# Side-chain chemistry at a nanobody interface with a helix-turn-helix protein

The site on this helix-turn-helix domain-containing protein from Verrucomicrobiota poses a mixed chemical problem. Nonpolar side chains lie among charged residues and exposed backbone, so a binder has to cover the hydrocarbon without depriving polar groups of hydrogen-bond partners. All structures and outcomes described here are computed, and none has been measured experimentally.

Target sequence: METSLSTESKPKLVDANGLLEVLFDKSSRPSVRWVRQMQAQRKIPYVKIGHLVRFDVEEVRQALSENCTVNPRRR

Starting nanobody (VHH): QVQLVETGGGLVQAGGSLRLSCAASGSTSSILTLGWFRQAPGKEREFVATILIYNGNTYYADSVKGRFTISRDNGKNMVYLQMHSLKPEDTAIYYCAAALRITPYNAGAFNYWGQGTQVTVSS

Co-folded model of the target and the binder:
């Protein structure tokens, strides 16, 4: 699946490994457990197609970027 | 396209402090990692500090731990590097960098780079 050249074209759905390849460089790539944790914490969107879980990379990227802008603040 | 502009560099005596600022503009909604790297004359660019957008975790090179702090401004696309207890070996051009990936250390994974700001620490 595509690595870092996502465009504004039709959405492409990837599995958990494909998502990790896009979101992380190889040296920093966690296991599929990271994806499952993000799903469980409702930090990333996903789509169920029968028994399969798939991800729209651009929706995931946007969710990760938006969610983090609130939490790291110091008061 | 993302533009990064650093400010705050300069000349400081050993033991002193500086705060670098970086303003990110353009298509910043896709950025997942912000960071600082530095390059001394005749040396390769090295990692200094990163902050991951999605969870706020920070990472530091061993040589700067306890002395440097990376932070970002909520909603304004600003990232900062607060430097204390500066040493002559901290002398370098400091680069702000942004990545479309979650990448704590790897300069090769960063997509956007600023022009750099010189930090010179005199003994």

Numbering runs sequentially along each chain and follows no antibody scheme. All substitutions are in the binder, and each step modifies the best design so far.

In the starting model, the binder's CDR1 loop lies against the target helix bearing Arg61, Leu64 and Ser65. CDR2 reaches target Trp34 and Met38, while CDR3 runs along target Val22 to Asp25.

## 1. p.Ile102Trp

The p.Ile102Trp variant, modelled with the target, appears to be a much weaker binder. In CDR3, Ile102 makes a backbone-to-backbone hydrogen bond with target Leu23 and rests against target Phe24 and Trp34. Tryptophan yields no reliable binding geometry, perhaps because its indole is too large to fit while the backbones stay paired. The starting design is retained.

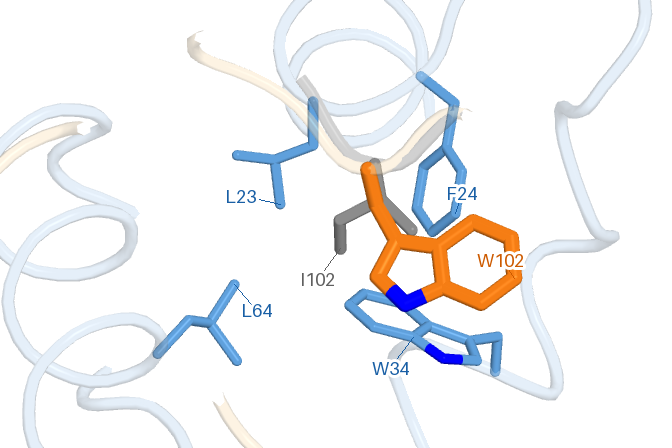
p.Ile102Trp is overlaid on the earlier pose near target Leu23, Phe24 and Trp34, with the old side chain gray, the new one orange and target residues blue. Throughout, dashed lines are the polar contacts of just the one model drawn; only those that persist from model to model count as bonds in the text.

## 2. p.Tyr54Glu

p.Tyr54Glu is expected to weaken binding greatly. Tyr54, in CDR2, hydrogen-bonds to target Trp34 and lies against Trp34, Met38 and Leu64. The variant cannot be placed with confidence. Glutamate removes the ring and brings a charge to a largely nonpolar patch, where shedding water is probably costly. Tyrosine stays.

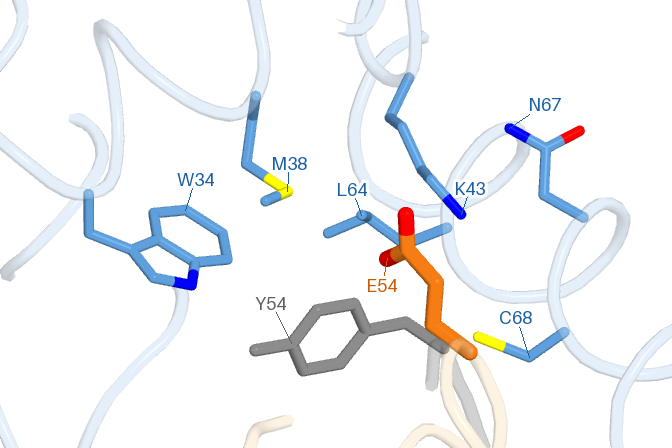
p.Tyr54Glu is superposed on the earlier pose beside target Trp34, Met38 and Leu64.

## 3. p.Ile102Val

Compared with the best design so far, p.Ile102Val produces tighter predicted binding. Valine gives up isoleucine's contact with target Trp34, keeps that with Phe24, and pairs its backbone with Asp25 as well as Leu23.

Elsewhere, binder Leu32 gains contact with target Leu23, and binder Arg101 hydrogen-bonds to the backbone of target Glu21. Binder Tyr54 meets target Phe24 but loses its Trp34 hydrogen bond and Met38 contact. Removing one carbon plausibly lets CDR3 settle closer to the target backbone. The substitution is carried forward.

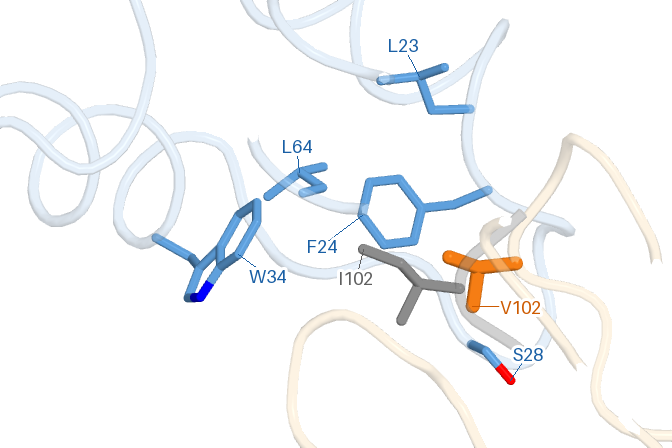
p.Ile102Val is shown with target Leu23, Phe24 and Trp34.

## 4. p.Leu32Phe

The p.Leu32Phe variant is predicted to bind far more weakly than the best design so far. Leu32, in CDR1, sits among target Leu23, Arg61, Leu64 and Ser65, and its replacement leaves the complex poorly defined. Phenylalanine is also hydrophobic, so its larger, rigid ring is the likely difficulty. Leucine is kept.

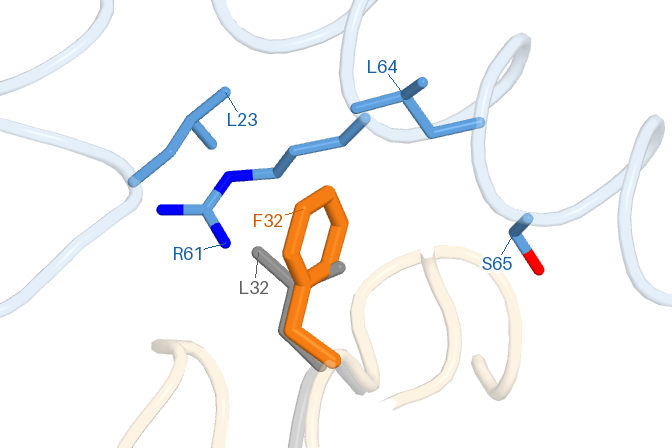
p.Leu32Phe is shown among target Leu23, Arg61, Leu64 and Ser65.

## 5. p.Leu100Gln

For p.Leu100Gln, predicted affinity declines steeply. Leu100, in CDR3, hydrogen-bonds through its backbone to target Arg61, whereas the variant finds no dependable pose. Glutamine has the same backbone, so that contact does not explain the result. Leucine may help to shape the loop, and it is retained.

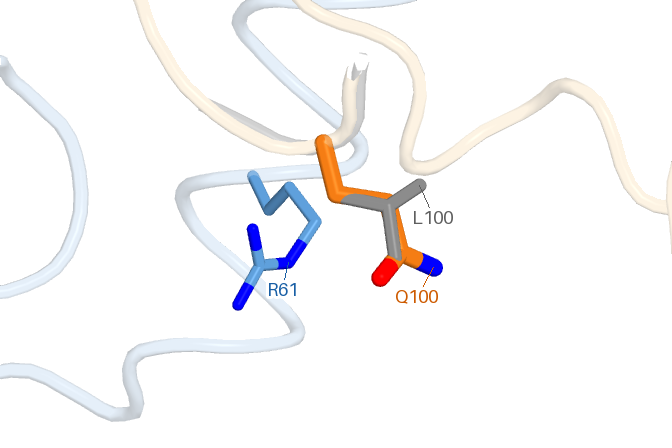
p.Leu100Gln is overlaid on the earlier pose next to target Arg61.

## 6. p.Ile31Leu and p.Thr103Ile

Following p.Ile31Leu and p.Thr103Ile, the modelled complex shows severely impaired binding. Ile31, in CDR1, makes a backbone hydrogen bond to target Ser65, and Thr103, in CDR3, hydrogen-bonds to target Asp25. No trustworthy pose remains. Isoleucine lacks the hydroxyl that suits a carboxylate partner, but the change in branching at position 31 could also matter. Both are discarded.

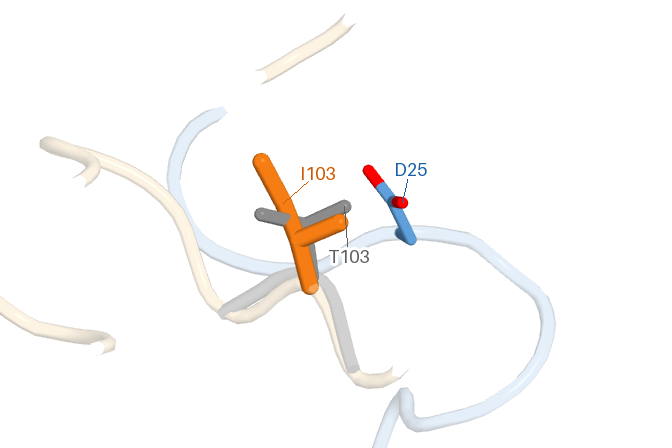
p.Thr103Ile is superposed on the earlier pose beside target Asp25.

## 7. p.Asn57Asp and p.Val102Ile

Modelled with the target, the p.Asn57Asp and p.Val102Ile variant seems a weaker binder. Position 57, in CDR2, has no persistent target contact with either residue. Ile102 regains target Trp34 and adds a backbone hydrogen bond to Ser28, but loses the backbone pairing with Asp25.

Binder Tyr54 recovers its Trp34 hydrogen bond and Met38 contact while leaving Phe24. Binder Leu32 parts from target Leu23, and binder Arg101 loses a salt bridge to target Asp25. This largely reverses step 3, which points to isoleucine, although the added charge may contribute. Neither is adopted.

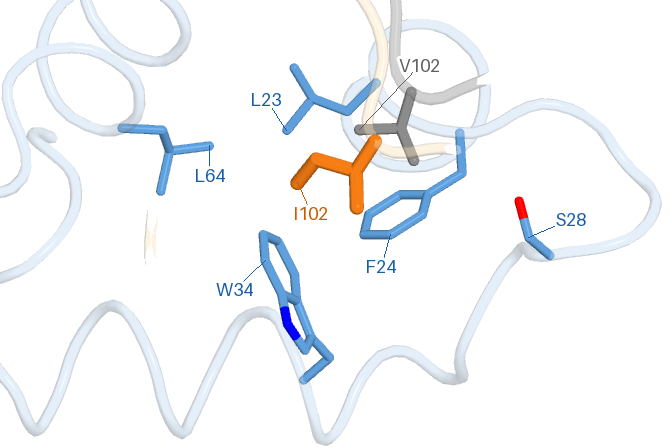
p.Val102Ile is shown with target Leu23, Phe24, Ser28 and Trp34.

## 8. p.Tyr54Lys

p.Tyr54Lys is expected to reduce binding sharply. Tyr54 now lies against target Phe24, Trp34 and Leu64, and lysine gives no credible arrangement. Since both charge signs fare badly, this patch probably prefers a broad, neutral ring. Tyrosine remains.

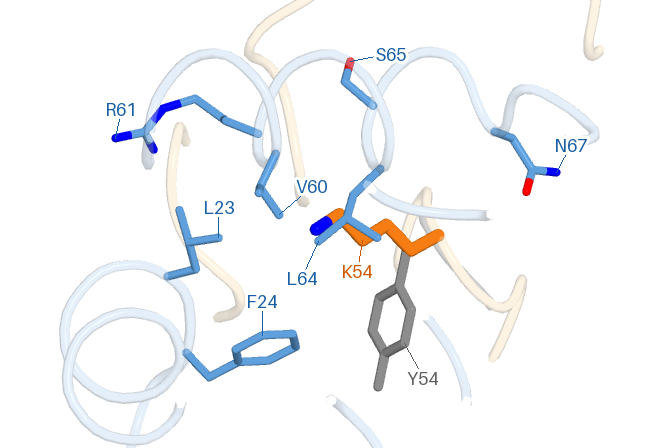
p.Tyr54Lys is overlaid on the earlier pose near target Phe24 and Leu64.

## 9. p.Ile31Glu and p.Arg101Trp

Together, p.Ile31Glu and p.Arg101Trp produce far looser predicted binding. Arg101, in CDR3, hydrogen-bonds to the backbone of target Glu21, Val22 and Phe24, rests on Leu23 and forms a salt bridge with Asp25, despite the nearby positive charge of target Arg29.

The variant's position is uncertain. Tryptophan cannot reproduce the charge or multiple donors of arginine, while glutamate puts a charge where binder Ile31 bonds to target Ser65 through its backbone. Their effects cannot be separated, and both are dropped.

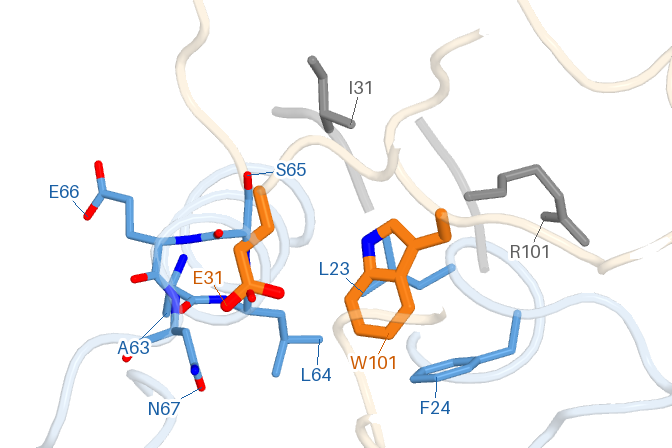
p.Arg101Trp and p.Ile31Glu are superposed on the earlier pose near target Leu23, Phe24 and Ser65.

## 10. p.Tyr54Asp and p.Val102Thr

With p.Tyr54Asp and p.Val102Thr, binding is expected to fall well below that of the best design so far. Both residues originally touch target Phe24, and both become more polar, leaving no well-defined pose. The earlier charged replacements at position 54 suggest that aspartate could suffice for the loss, so the effect of threonine is unresolved. Neither is kept.

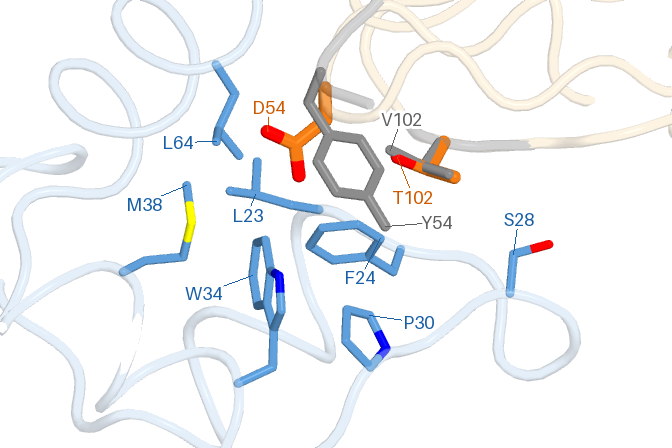
p.Val102Thr and p.Tyr54Asp are overlaid on the earlier pose near target Leu23, Phe24, Trp34 and Leu64.

## 11. p.Ser30Tyr and p.Arg101Gly

For p.Ser30Tyr with p.Arg101Gly, computed affinity drops markedly. Ser30, in CDR1, touches target Arg61, and tyrosine adds considerable bulk there. Glycine removes the entire side chain that reaches target Glu21 to Asp25. Either could account for the lack of a reliable pose, and the pair is set aside.

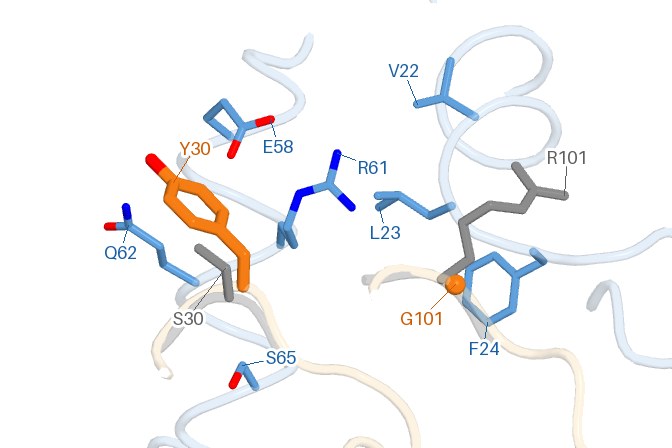
p.Arg101Gly and p.Ser30Tyr are superposed on the earlier pose near target Val22, Leu23, Phe24 and Arg61.

## 12. p.Ile31Leu and p.Val102Gln

After p.Ile31Leu and p.Val102Gln, the complex shows greatly impaired predicted binding. The original backbone bonds, from position 31 to target Ser65 and from position 102 to target Leu23 and Asp25, give way to an uncertain pose. Long, polar glutamine seems ill suited to target Phe24. However, p.Ile31Leu also features in step 6 and may share responsibility. Both are discarded.

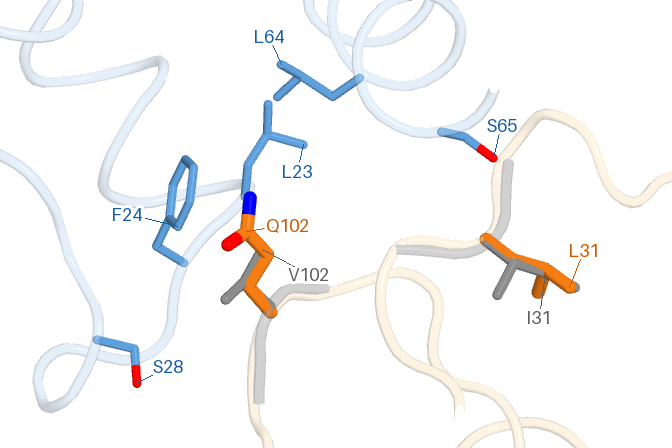
p.Val102Gln and p.Ile31Leu are overlaid on the earlier pose near target Leu23, Phe24 and Ser65.

## 13. p.Pro104Lys

The p.Pro104Lys variant, modelled with the target, is predicted to be a weaker binder. Lysine, like proline, rests against target Ser28 from CDR3. Binder Thr103 gains close contact with target Asp25, while binder Leu32 loses target Leu23. The contacts offer no clear cause, though a positive charge may be unwelcome near the loop carrying target Arg29. Proline is retained.

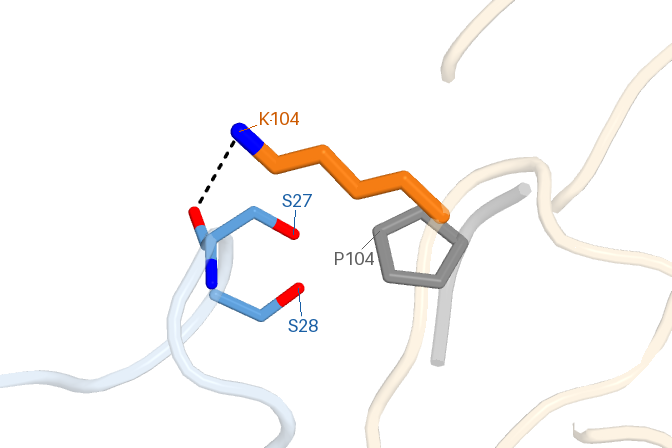
p.Pro104Lys is shown beside target Ser27 and Ser28.

## 14. p.Arg101Gly

p.Arg101Gly alone is expected to weaken binding drastically. Glycine has no side chain to bond with the backbone of target Glu21, Val22 and Phe24 or to pair with Asp25, and no dependable complex emerges. This substitution is therefore sufficient for a loss like that in step 11, probably because arginine anchors CDR3. Arginine stays.

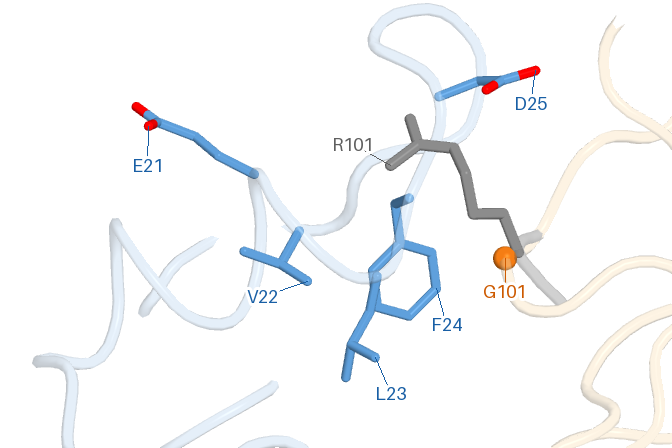
p.Arg101Gly is shown with target Glu21 through Asp25.

## 15. p.Ser30Tyr and p.Leu100Thr

Relative to the best design so far, p.Ser30Tyr with p.Leu100Thr gives much looser computed binding. Both original residues contact target Arg61, and the variant cannot be positioned reliably. A second polar replacement for Leu100 fits a nonpolar preference there, but crowding by tyrosine is also possible. Neither is carried forward.

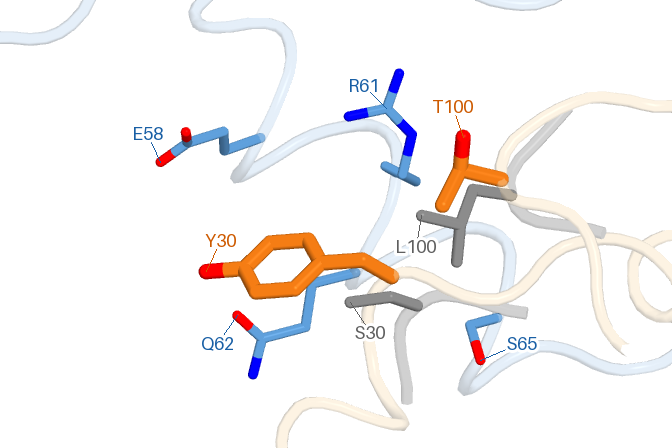
p.Ser30Tyr and p.Leu100Thr are shown near target Glu58, Arg61, Gln62 and Ser65.

## 16. p.Ser29His and p.Pro104Glu

The p.Ser29His and p.Pro104Glu variant is predicted to bind more strongly than the best design so far. In CDR1, His29 keeps the backbone hydrogen bond to target Ser65 and lies against Gln62, whereas serine touches Glu66. Glu104 preserves the contact with target Ser28 and adds a hydrogen bond to it. Binder Thr103 also moves against target Asp25.

A carboxylate suits a serine partner and, unlike lysine, may complement target Arg29, although no salt bridge is seen. Neither substitution is tested alone, so they share the credit and both are carried forward.

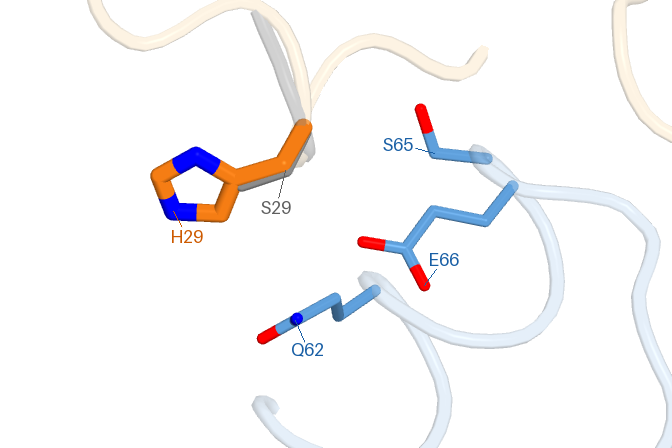
p.Ser29His is shown with target Gln62, Ser65 and Glu66.

## 17. p.Leu52Phe

For p.Leu52Phe, predicted affinity improves. Leu52, in CDR2, makes no lasting target contact, whereas phenylalanine reaches target Ser28. Binder framework residue Asn74 also comes against target Thr69. The ring probably fills unused space at the interface edge, and the substitution is kept.

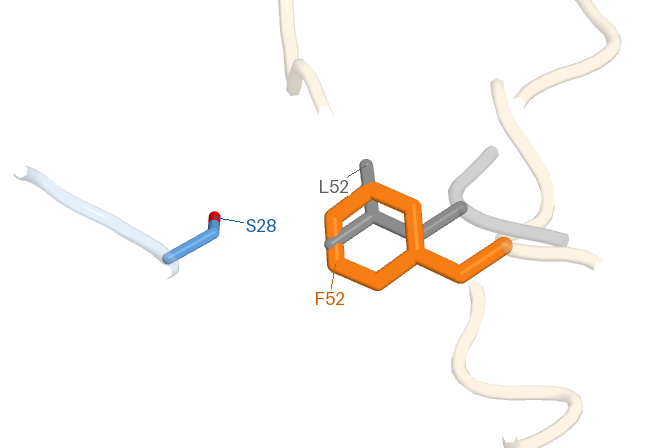
p.Leu52Phe is shown beside target Ser28.

## The resulting design

The best design overall carries p.Ser29His, p.Leu52Phe, p.Ile102Val and p.Pro104Glu. It has a confidently modelled interface and is predicted to bind far better than the starting nanobody.

Final sequence: QVQLVETGGGLVQAGGSLRLSCAASGSTHSILTLGWFRQAPGKEREFVATIFIYNGNTYYADSVKGRFTISRDNGKNMVYLQMHSLKPEDTAIYYCAAALRVTEYNAGAFNYWGQGTQVTVSS

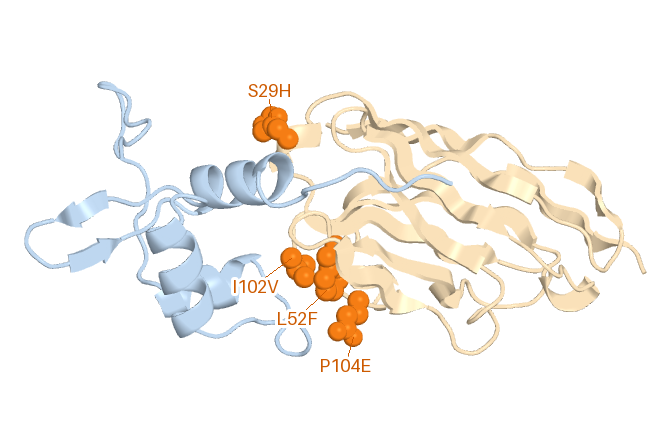
The whole final complex is shown with the target pale blue, the binder pale orange and the side chains that differ from the start as orange spheres.

## What the target asks of a binder

The predictions favor a CDR3 that closely follows target Glu21 to Asp25. Binder position 101 calls for arginine, with its positive charge and several hydrogen-bond donors. Position 102 does best with small, nonpolar valine, whose backbone pairs with target Leu23 and Asp25. The nonpolar surface formed by target Leu23, Phe24, Trp34 and Leu64 suits leucine at binder position 32 and aromatic tyrosine at 54. Leu100 is also worth preserving, although its side-chain role is unclear.

The modelled gains at the periphery come from Phe52 against target Ser28 and from His29 and Glu104 together. Ser30, Ile31 and Thr103 are changed only in combinations, so keeping them is prudent but their individual importance is unknown.

The predictions argue against larger aromatic residues at binder positions 32 and 102, either charge at 54, polar replacements at 100, loss of arginine at 101 and lysine at 104. Added bulk appears useful where the edge of the interface leaves room, and costly where the fit is already close.